Interviewer: What chemical problem does this site pose?

Designer: On this RCK N-terminal domain-containing protein from Haloarcula, a nanobody must cover exposed hydrophobic helix surfaces while accommodating charges of both signs nearby. Every structure and outcome here is computed, not measured.

Interviewer: The target sequence is: MISLTGLRERVDDDIDPPSVLVISDRHVGSEVVATLDRGTDACLVTDHDGVAGQTPDDTRVVVGDERECAVLRDAGAQTTDIALVSMQTDRGAFLVTQLLRTQFDVETVVVVLNDPQHRPAFESVGSEVVCGSQILATELERTVETTLQTHETA

The starting nanobody is: EVQLLESGGGEVQPGGSLRLSCAASGFTLNDYWMSWYRQAPGKQREWVSEIYKGFEPEYAESVKGRFTISRDNAKNTLYLQMSSLRAEDTAVYYCAKLAPEDGGYVVDHWGQGTLVTVKP

Folding the sequences together gives this model.
């Protein structure tokens, strides 16, 4: 379950639930939406029918080209607290990030990078960055170490 | 006021080299996607190359391996190093500043262009 308390300031306890926009042409997007706290107002934007089809029925999904402002507006980008961007290409993610910041004034944009070399570009426009390859490498290394310990003791 | 001033065009023999420059003013070049385009006589303007900090430069297939885009941030200047020039490279070359727009990046400012002529 993804917690939003570290990513958002709240002014009052009776504020509307946090709104999260997930923009993704990858299956991780539907998985993130599926694990978000039910108190979260989440919307998935995707151009990928398979990703849309894997999204829970009680989650709002906007199917369309993620790079189009009309699609982002239909998904509620203009009132979104946090946007998460995870796309197959970092260039596409960068465009969407810039649109979210300049056209919709989204204050918090979190980007899942494919290529760590692109981190300076995303940080220069004020995005928070998650390096997907680094996270996967860390989890895979842990799995290998566990497996090697099993072989040593067996 | 945004201005883009190209220079470095001229006549060259096939196989020759030229370096084009684009002096930018009114904005910080390094903060924007920058591109070179070209327009041959009687043809539509076509994309040649683009650059942005943190991303690898990209090139049109017809110029890959022969052209190199670069920038000098201290001089606020974009360059196009052209080598192994061919007659089909004859065109007016334009410097372009890109802005993110609905559906993609679009040119929001053009230079006036500099003519490159590669003799047949």
């Amino acid at each position: 379950m993804i917690s939003l308390t570290g990513l958002r300031e709240r002014v009052d306890d009776d504020i509307d639930p946090p709104s999260v926009l997930v923009i993704s042409d990858r299956h991780v997007g539907s998985e993130v939406v599926a694990t978000l706290d039910r108190g979260t107002d989440a919307c998935l934007v995707t151009d990928h029918d398979g990703v849309a089809g894997q999204t829970p029925d009680d989650t709002r999904v906007v199917v369309g080209d993620e790079r189009e402002c009309a699609v982002l507006r239909d998904a509620g980008a203009q009132t979104t607290d946090i946007a998460l961007v995870s796309m197959q290409t970092d260039r596409g993610a960068f465009l969407v990030t810039q649109l979210l910041r300049t056209q919709f004034d989204v204050e918090t944009v979190v980007v899942v990078l494919n290529d760590p070399q692109h981190r300076p570009a995303f940080e220069s426009v004020g995005s928070e960055v998650v390096c997907g390859s680094q996270i996967l490498a860390t989890e895979l290394e842990r799995t290998v170490e566990t497996t090697l310990q099993t072989h040593e003791t067996a | 006021e945004v201005q883009l001033l190209e220079s470095g065009g001229g006549e060259v023999q096939p196989g020759g080299s030229l370096r084009l420059s684009c002096a930018a003013s009114g904005f910080t070049l390094n903060d924007y996607w920058m591109s070179w385009y070209r327009q041959a006589p009687g043809k539509q303007r076509e994309w040649v190359s683009e650059i942005y900090k943190g991303f690898e430069p990209e090139y049109a297939e017809s110029v890959k391996g022969r052209f190199t885009i670069s920038r000098d941030n201290a001089k606020n200047t974009l360059y196009l190093q052209m080598s192994s020039l061919r007659a089909e490279d004859t065109a007016v070359y334009y410097c372009a500043k890109l802005a993110p727009e609905d559906g993609g990046y679009v040119v929001d400012h053009w230079g006036q262009g500099t003519l490159v002529t590669v003799k047949p």

Both are numbered sequentially, without an antibody scheme. Could the binder edits P100W and D102R boost affinity?

Designer: No, predicted binding falls sharply. Binder Pro100 rests against target Gln98, and binder Asp102 hydrogen-bonds to the target's Cys69 backbone. Bulkier replacements may not fit, but the variant has no reliable pose to inspect.

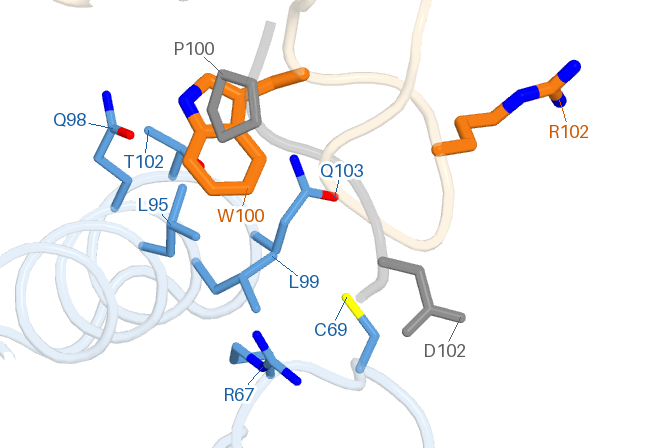
P100W and D102R near target Cys69 and Gln98, with old side chains gray, new ones orange and target residues blue. Here and below, any dashes link polar atoms that lie close in one sampled model; some don't hold up in repeat predictions, and the text doesn't count them.

Interviewer: Is binding enhanced by K53L with D102M?

Designer: No, it is predicted to be greatly diminished, with no dependable placement. Binder Lys53 only grazes target Ala121 and Ser124. Methionine cannot reproduce aspartate's hydrogen bonding well, though either edit could be responsible.

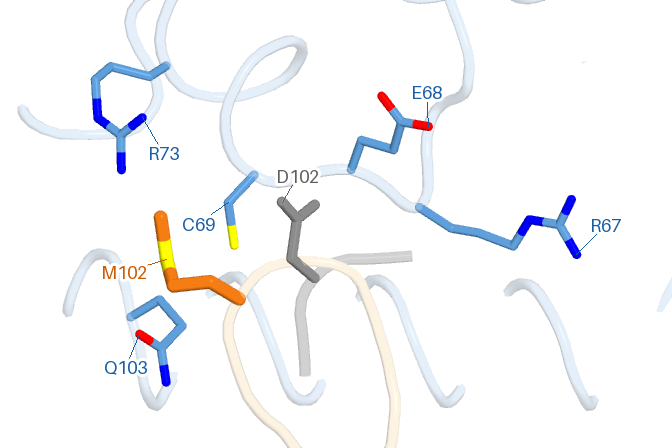
D102M near target Glu68 and Cys69.

Interviewer: Is binding lost with N30G and E58R?

Designer: No, predicted binding is preserved. Binder position 30 makes no lasting contact either way. Binder Glu58 gives up a salt bridge to target Arg91, and the new arginine lies against that like charge, perhaps offsetting repulsion through packing. The starting design remains the incumbent.

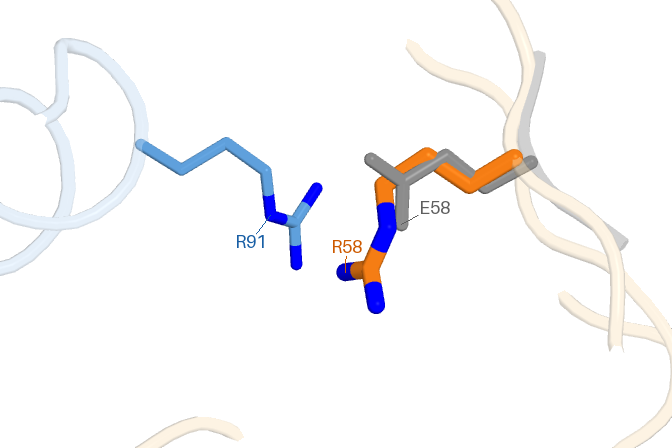
E58R beside target Arg91.

Interviewer: What happens with G54R and Y105Q?

Designer: Binding is expected to drop steeply, and the pose becomes uncertain. Binder Gly54 skims target Gln117, His118 and Ala121, where arginine might crowd. Binder Tyr105 covers target Leu95 and hydrogen-bonds to target Gln98, a double role glutamine may not fill.

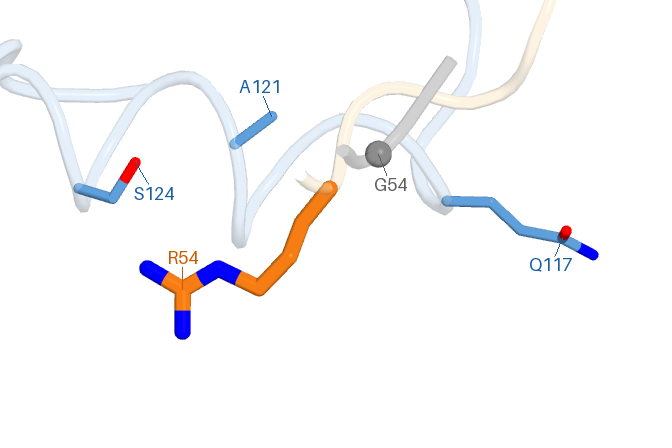
G54R near target Gln117, Ala121 and Ser124.

Interviewer: With E58D and D102T, would the complex be more or less stable?

Designer: Much less stable, by prediction, with no trustworthy arrangement. Since binder position 58 appears to tolerate even charge reversal, suspicion falls on losing the aspartate that holds the target's Cys69 backbone.

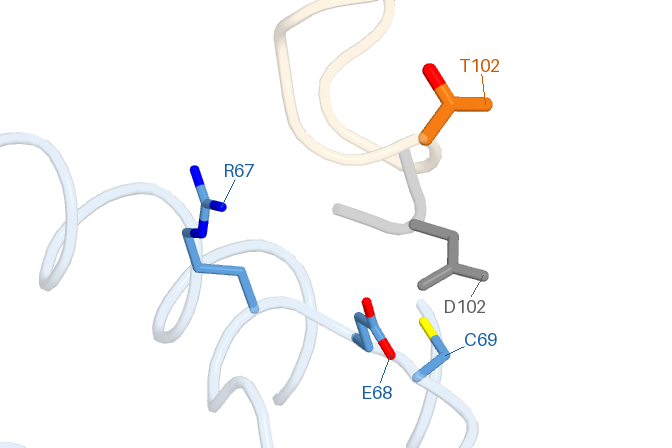
D102T, overlaid on the earlier pose, near target Arg67, Glu68 and Cys69.

Interviewer: True or false: G54N with P100T changes binding very little.

Designer: False; modelled binding deteriorates badly, leaving the new contacts unknown. Glycine permits unusual backbone angles and proline restricts them, so these edits might reshape the binder loops facing target His118 and Gln98.

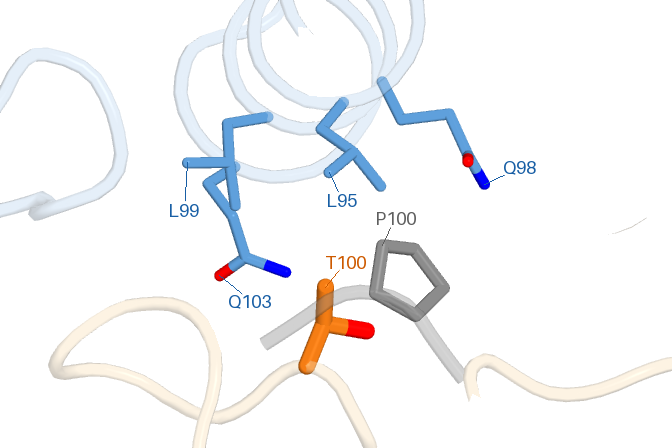
P100T near target Leu95, Gln98 and Leu99.

Interviewer: Could K53P with E101A boost affinity?

Designer: Yes, predicted affinity rises, and this variant becomes the incumbent. Both positions touch the target only lightly, before and after. Binder Pro53 may stiffen CDR2, while binder Ala101 removes a charge beside the target's hydrophobic Leu95 and Leu99. Their contributions cannot be separated.

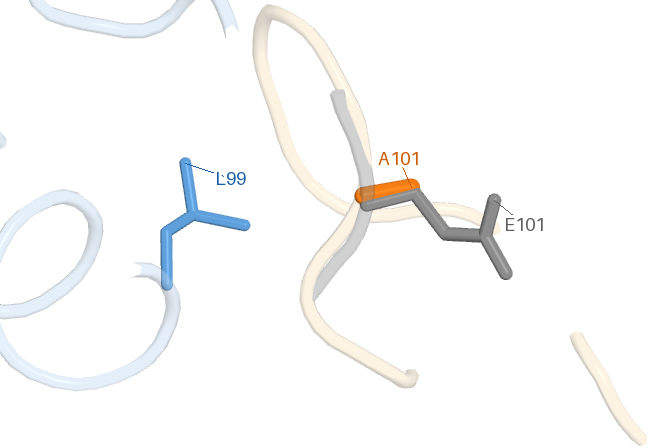
E101A beside target Leu99.

Interviewer: Is binding enhanced by G54L with E58D?

Designer: No, predicted binding is diminished. Binder Leu54 gains packing against target Pro120 and a backbone hydrogen bond to target His118. Binder Asp58 keeps the salt bridge to target Arg91 but loses its packing there. These contacts don't clearly explain the decline.

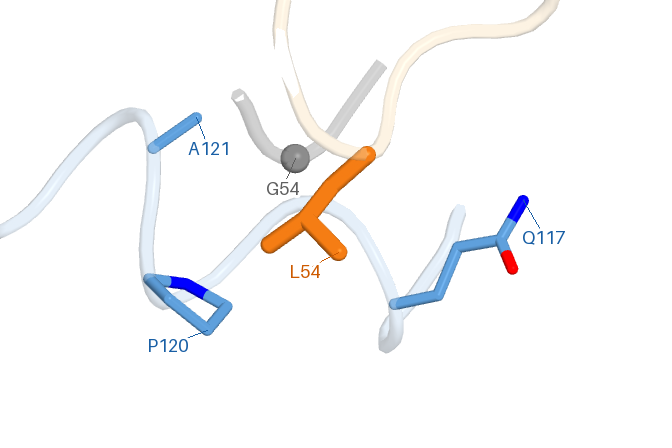
G54L near target Gln117, Pro120 and Ala121.

Interviewer: Is binding lost with F55H and A101F?

Designer: Yes, computed binding declines severely, and no convincing pose emerges. Binder Phe55 nestles among target Asp90, Arg91, Phe94, His118, Ala121 and Phe122. Histidine may be too polar there, or phenylalanine too large at binder position 101.

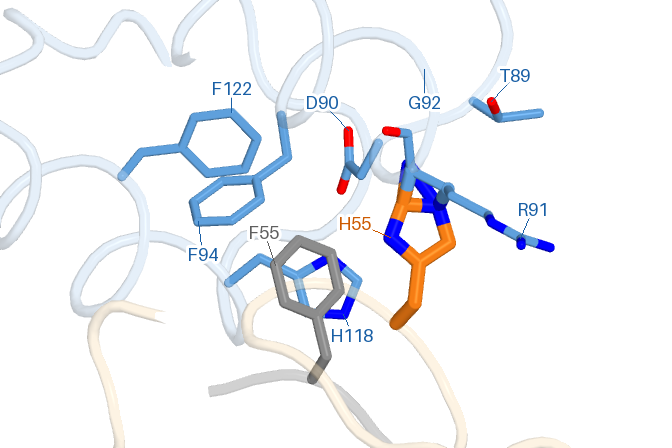
F55H among target Arg91, Phe94, His118 and Phe122.

Interviewer: What happens with P53V and Y105I?

Designer: Modelled binding goes far down. Binder Val53 brushes target Ala121 as proline does, but binder Ile105 loses the hydrogen bond to target Gln98 and most contact with target Leu95. Tyrosine's reach plausibly matters, and new packing of binder Trp33 against target Phe94 apparently cannot compensate.

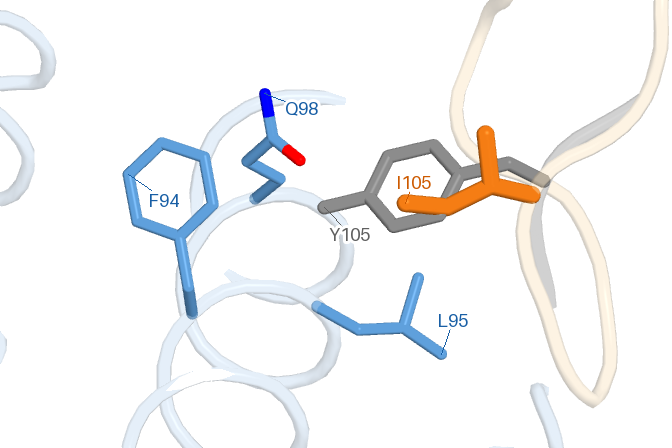
Y105I near target Phe94, Leu95 and Gln98.

Interviewer: With A99V and G103Y, would the complex be more or less stable?

Designer: More stable in the prediction, so both edits join the incumbent. Binder Tyr103 keeps glycine's backbone-to-backbone hydrogen bond with target Arg67, spreads across target Asp65, Arg67 and Glu68, and hydrogen-bonds to that glutamate. Binder position 99 still makes no stable contact but could shape CDR3. Binder Trp33 and Pro100 gain packing against target Phe94 and Leu99 respectively, although binder Asp102 now sits near the like charge of target Glu68.

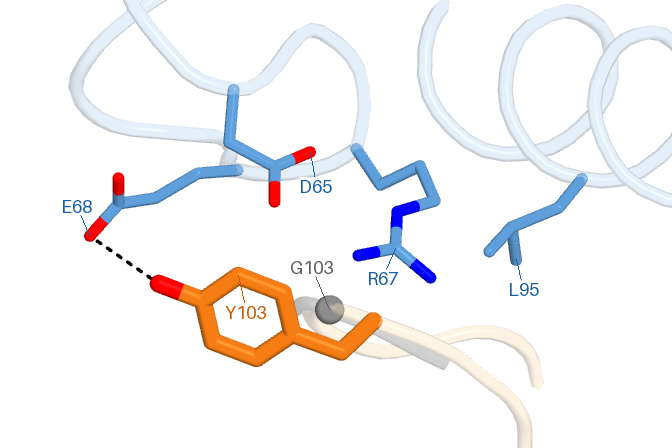
G103Y near target Asp65, Arg67 and Glu68.

Interviewer: True or false: against this incumbent, V99A with Y103T changes binding very little.

Designer: False; predicted binding deteriorates. Binder Thr103 retains the backbone bond but loses contact with target Asp65 and the hydrogen bond to target Glu68. That may outweigh relief of the nearby charge repulsion, though reverting binder Val99 could also contribute.

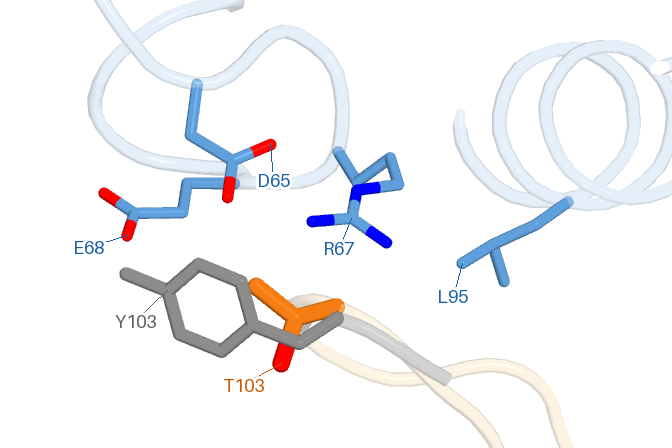
Y103T near target Asp65, Arg67 and Glu68.

Interviewer: Could Y52R with Y103G boost affinity?

Designer: No, the pair is predicted to reduce binding. Binder Arg52 keeps tyrosine's contact with target Phe94 and hydrogen bond to target Ser124, but loses target Ala121. Binder Gly103 offers only backbone bonds to target Arg67. Reduced packing at either position could explain it.

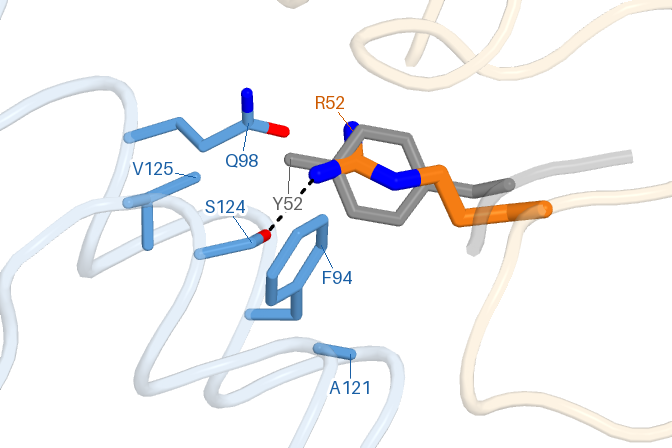
Y52R near target Phe94, Ala121 and Ser124.

Interviewer: Is binding enhanced by P53A with P100Q?

Designer: No, it is expected to be much diminished, and the binder cannot be placed reliably. Removing both prolines may loosen the loops and sacrifice binder Pro100's fit against target Gln98 and Leu99.

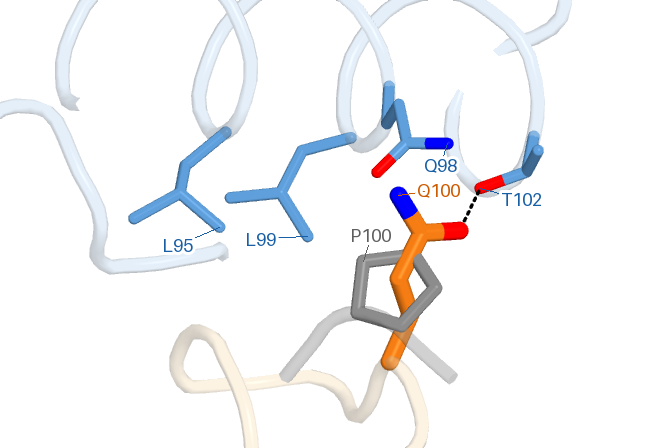
P100Q near target Gln98, Leu99 and Thr102.

Interviewer: Is binding lost with G54S and D102R?

Designer: Yes, modelled binding declines sharply. Binder Ser54, like glycine, makes only glancing contacts. Binder Arg102 bonds backbone to backbone with target Cys69 but approaches target Arg73, suggesting repulsion. Binder Tyr52, Pro100 and Tyr103 also lose their respective contacts with target Ser124, Leu99 and Asp65.

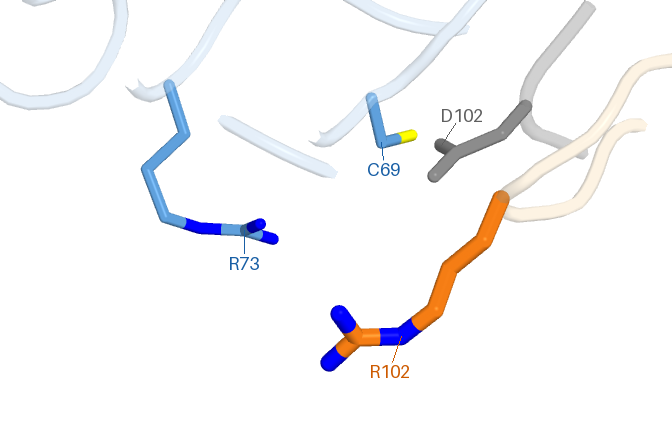
D102R near target Cys69 and Arg73, with the old binder overlaid on the new pose.

Interviewer: Which design is best overall?

Designer: The one carrying K53P, A99V, E101A and G103Y. It has a confidently modelled interface and is predicted to bind far better than the start.

Its sequence is: EVQLLESGGGEVQPGGSLRLSCAASGFTLNDYWMSWYRQAPGKQREWVSEIYPGFEPEYAESVKGRFTISRDNAKNTLYLQMSSLRAEDTAVYYCAKLVPADYGYVVDHWGQGTLVTVKP

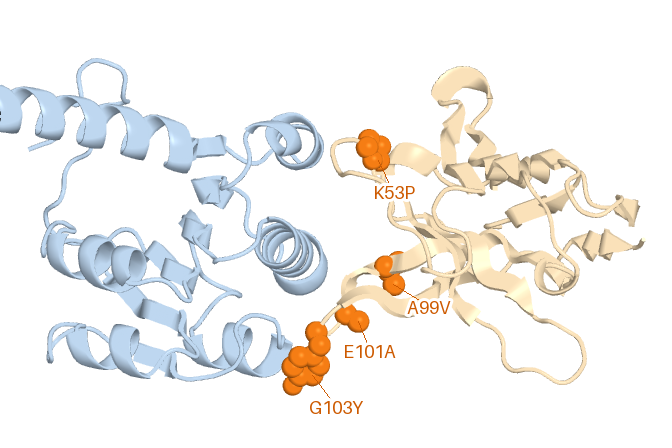
The final complex, with target pale blue, binder pale orange and side chains that differ from the start as orange spheres.

Interviewer: What does this target want from a binder?

Designer: The predictions favor aromatic cover from binder Trp33, Tyr52 and Phe55 around target Phe94. Binder Glu50 and Glu58 pair with target Arg91, although the Glu58 bridge seems dispensable. In the binder's CDR3, they favor tyrosines at 103 and 105, which both pack and hydrogen-bond, proline at 100, and aspartate at 102 facing the target's Cys69 backbone. Binder Pro53, Val99 and Ala101 may help indirectly.

They argue against replacing binder Gly54, Pro100 or Asp102, or trading away the interface aromatics. Every variant that does so fares worse, though the edits always come in pairs, so each position's role remains an inference.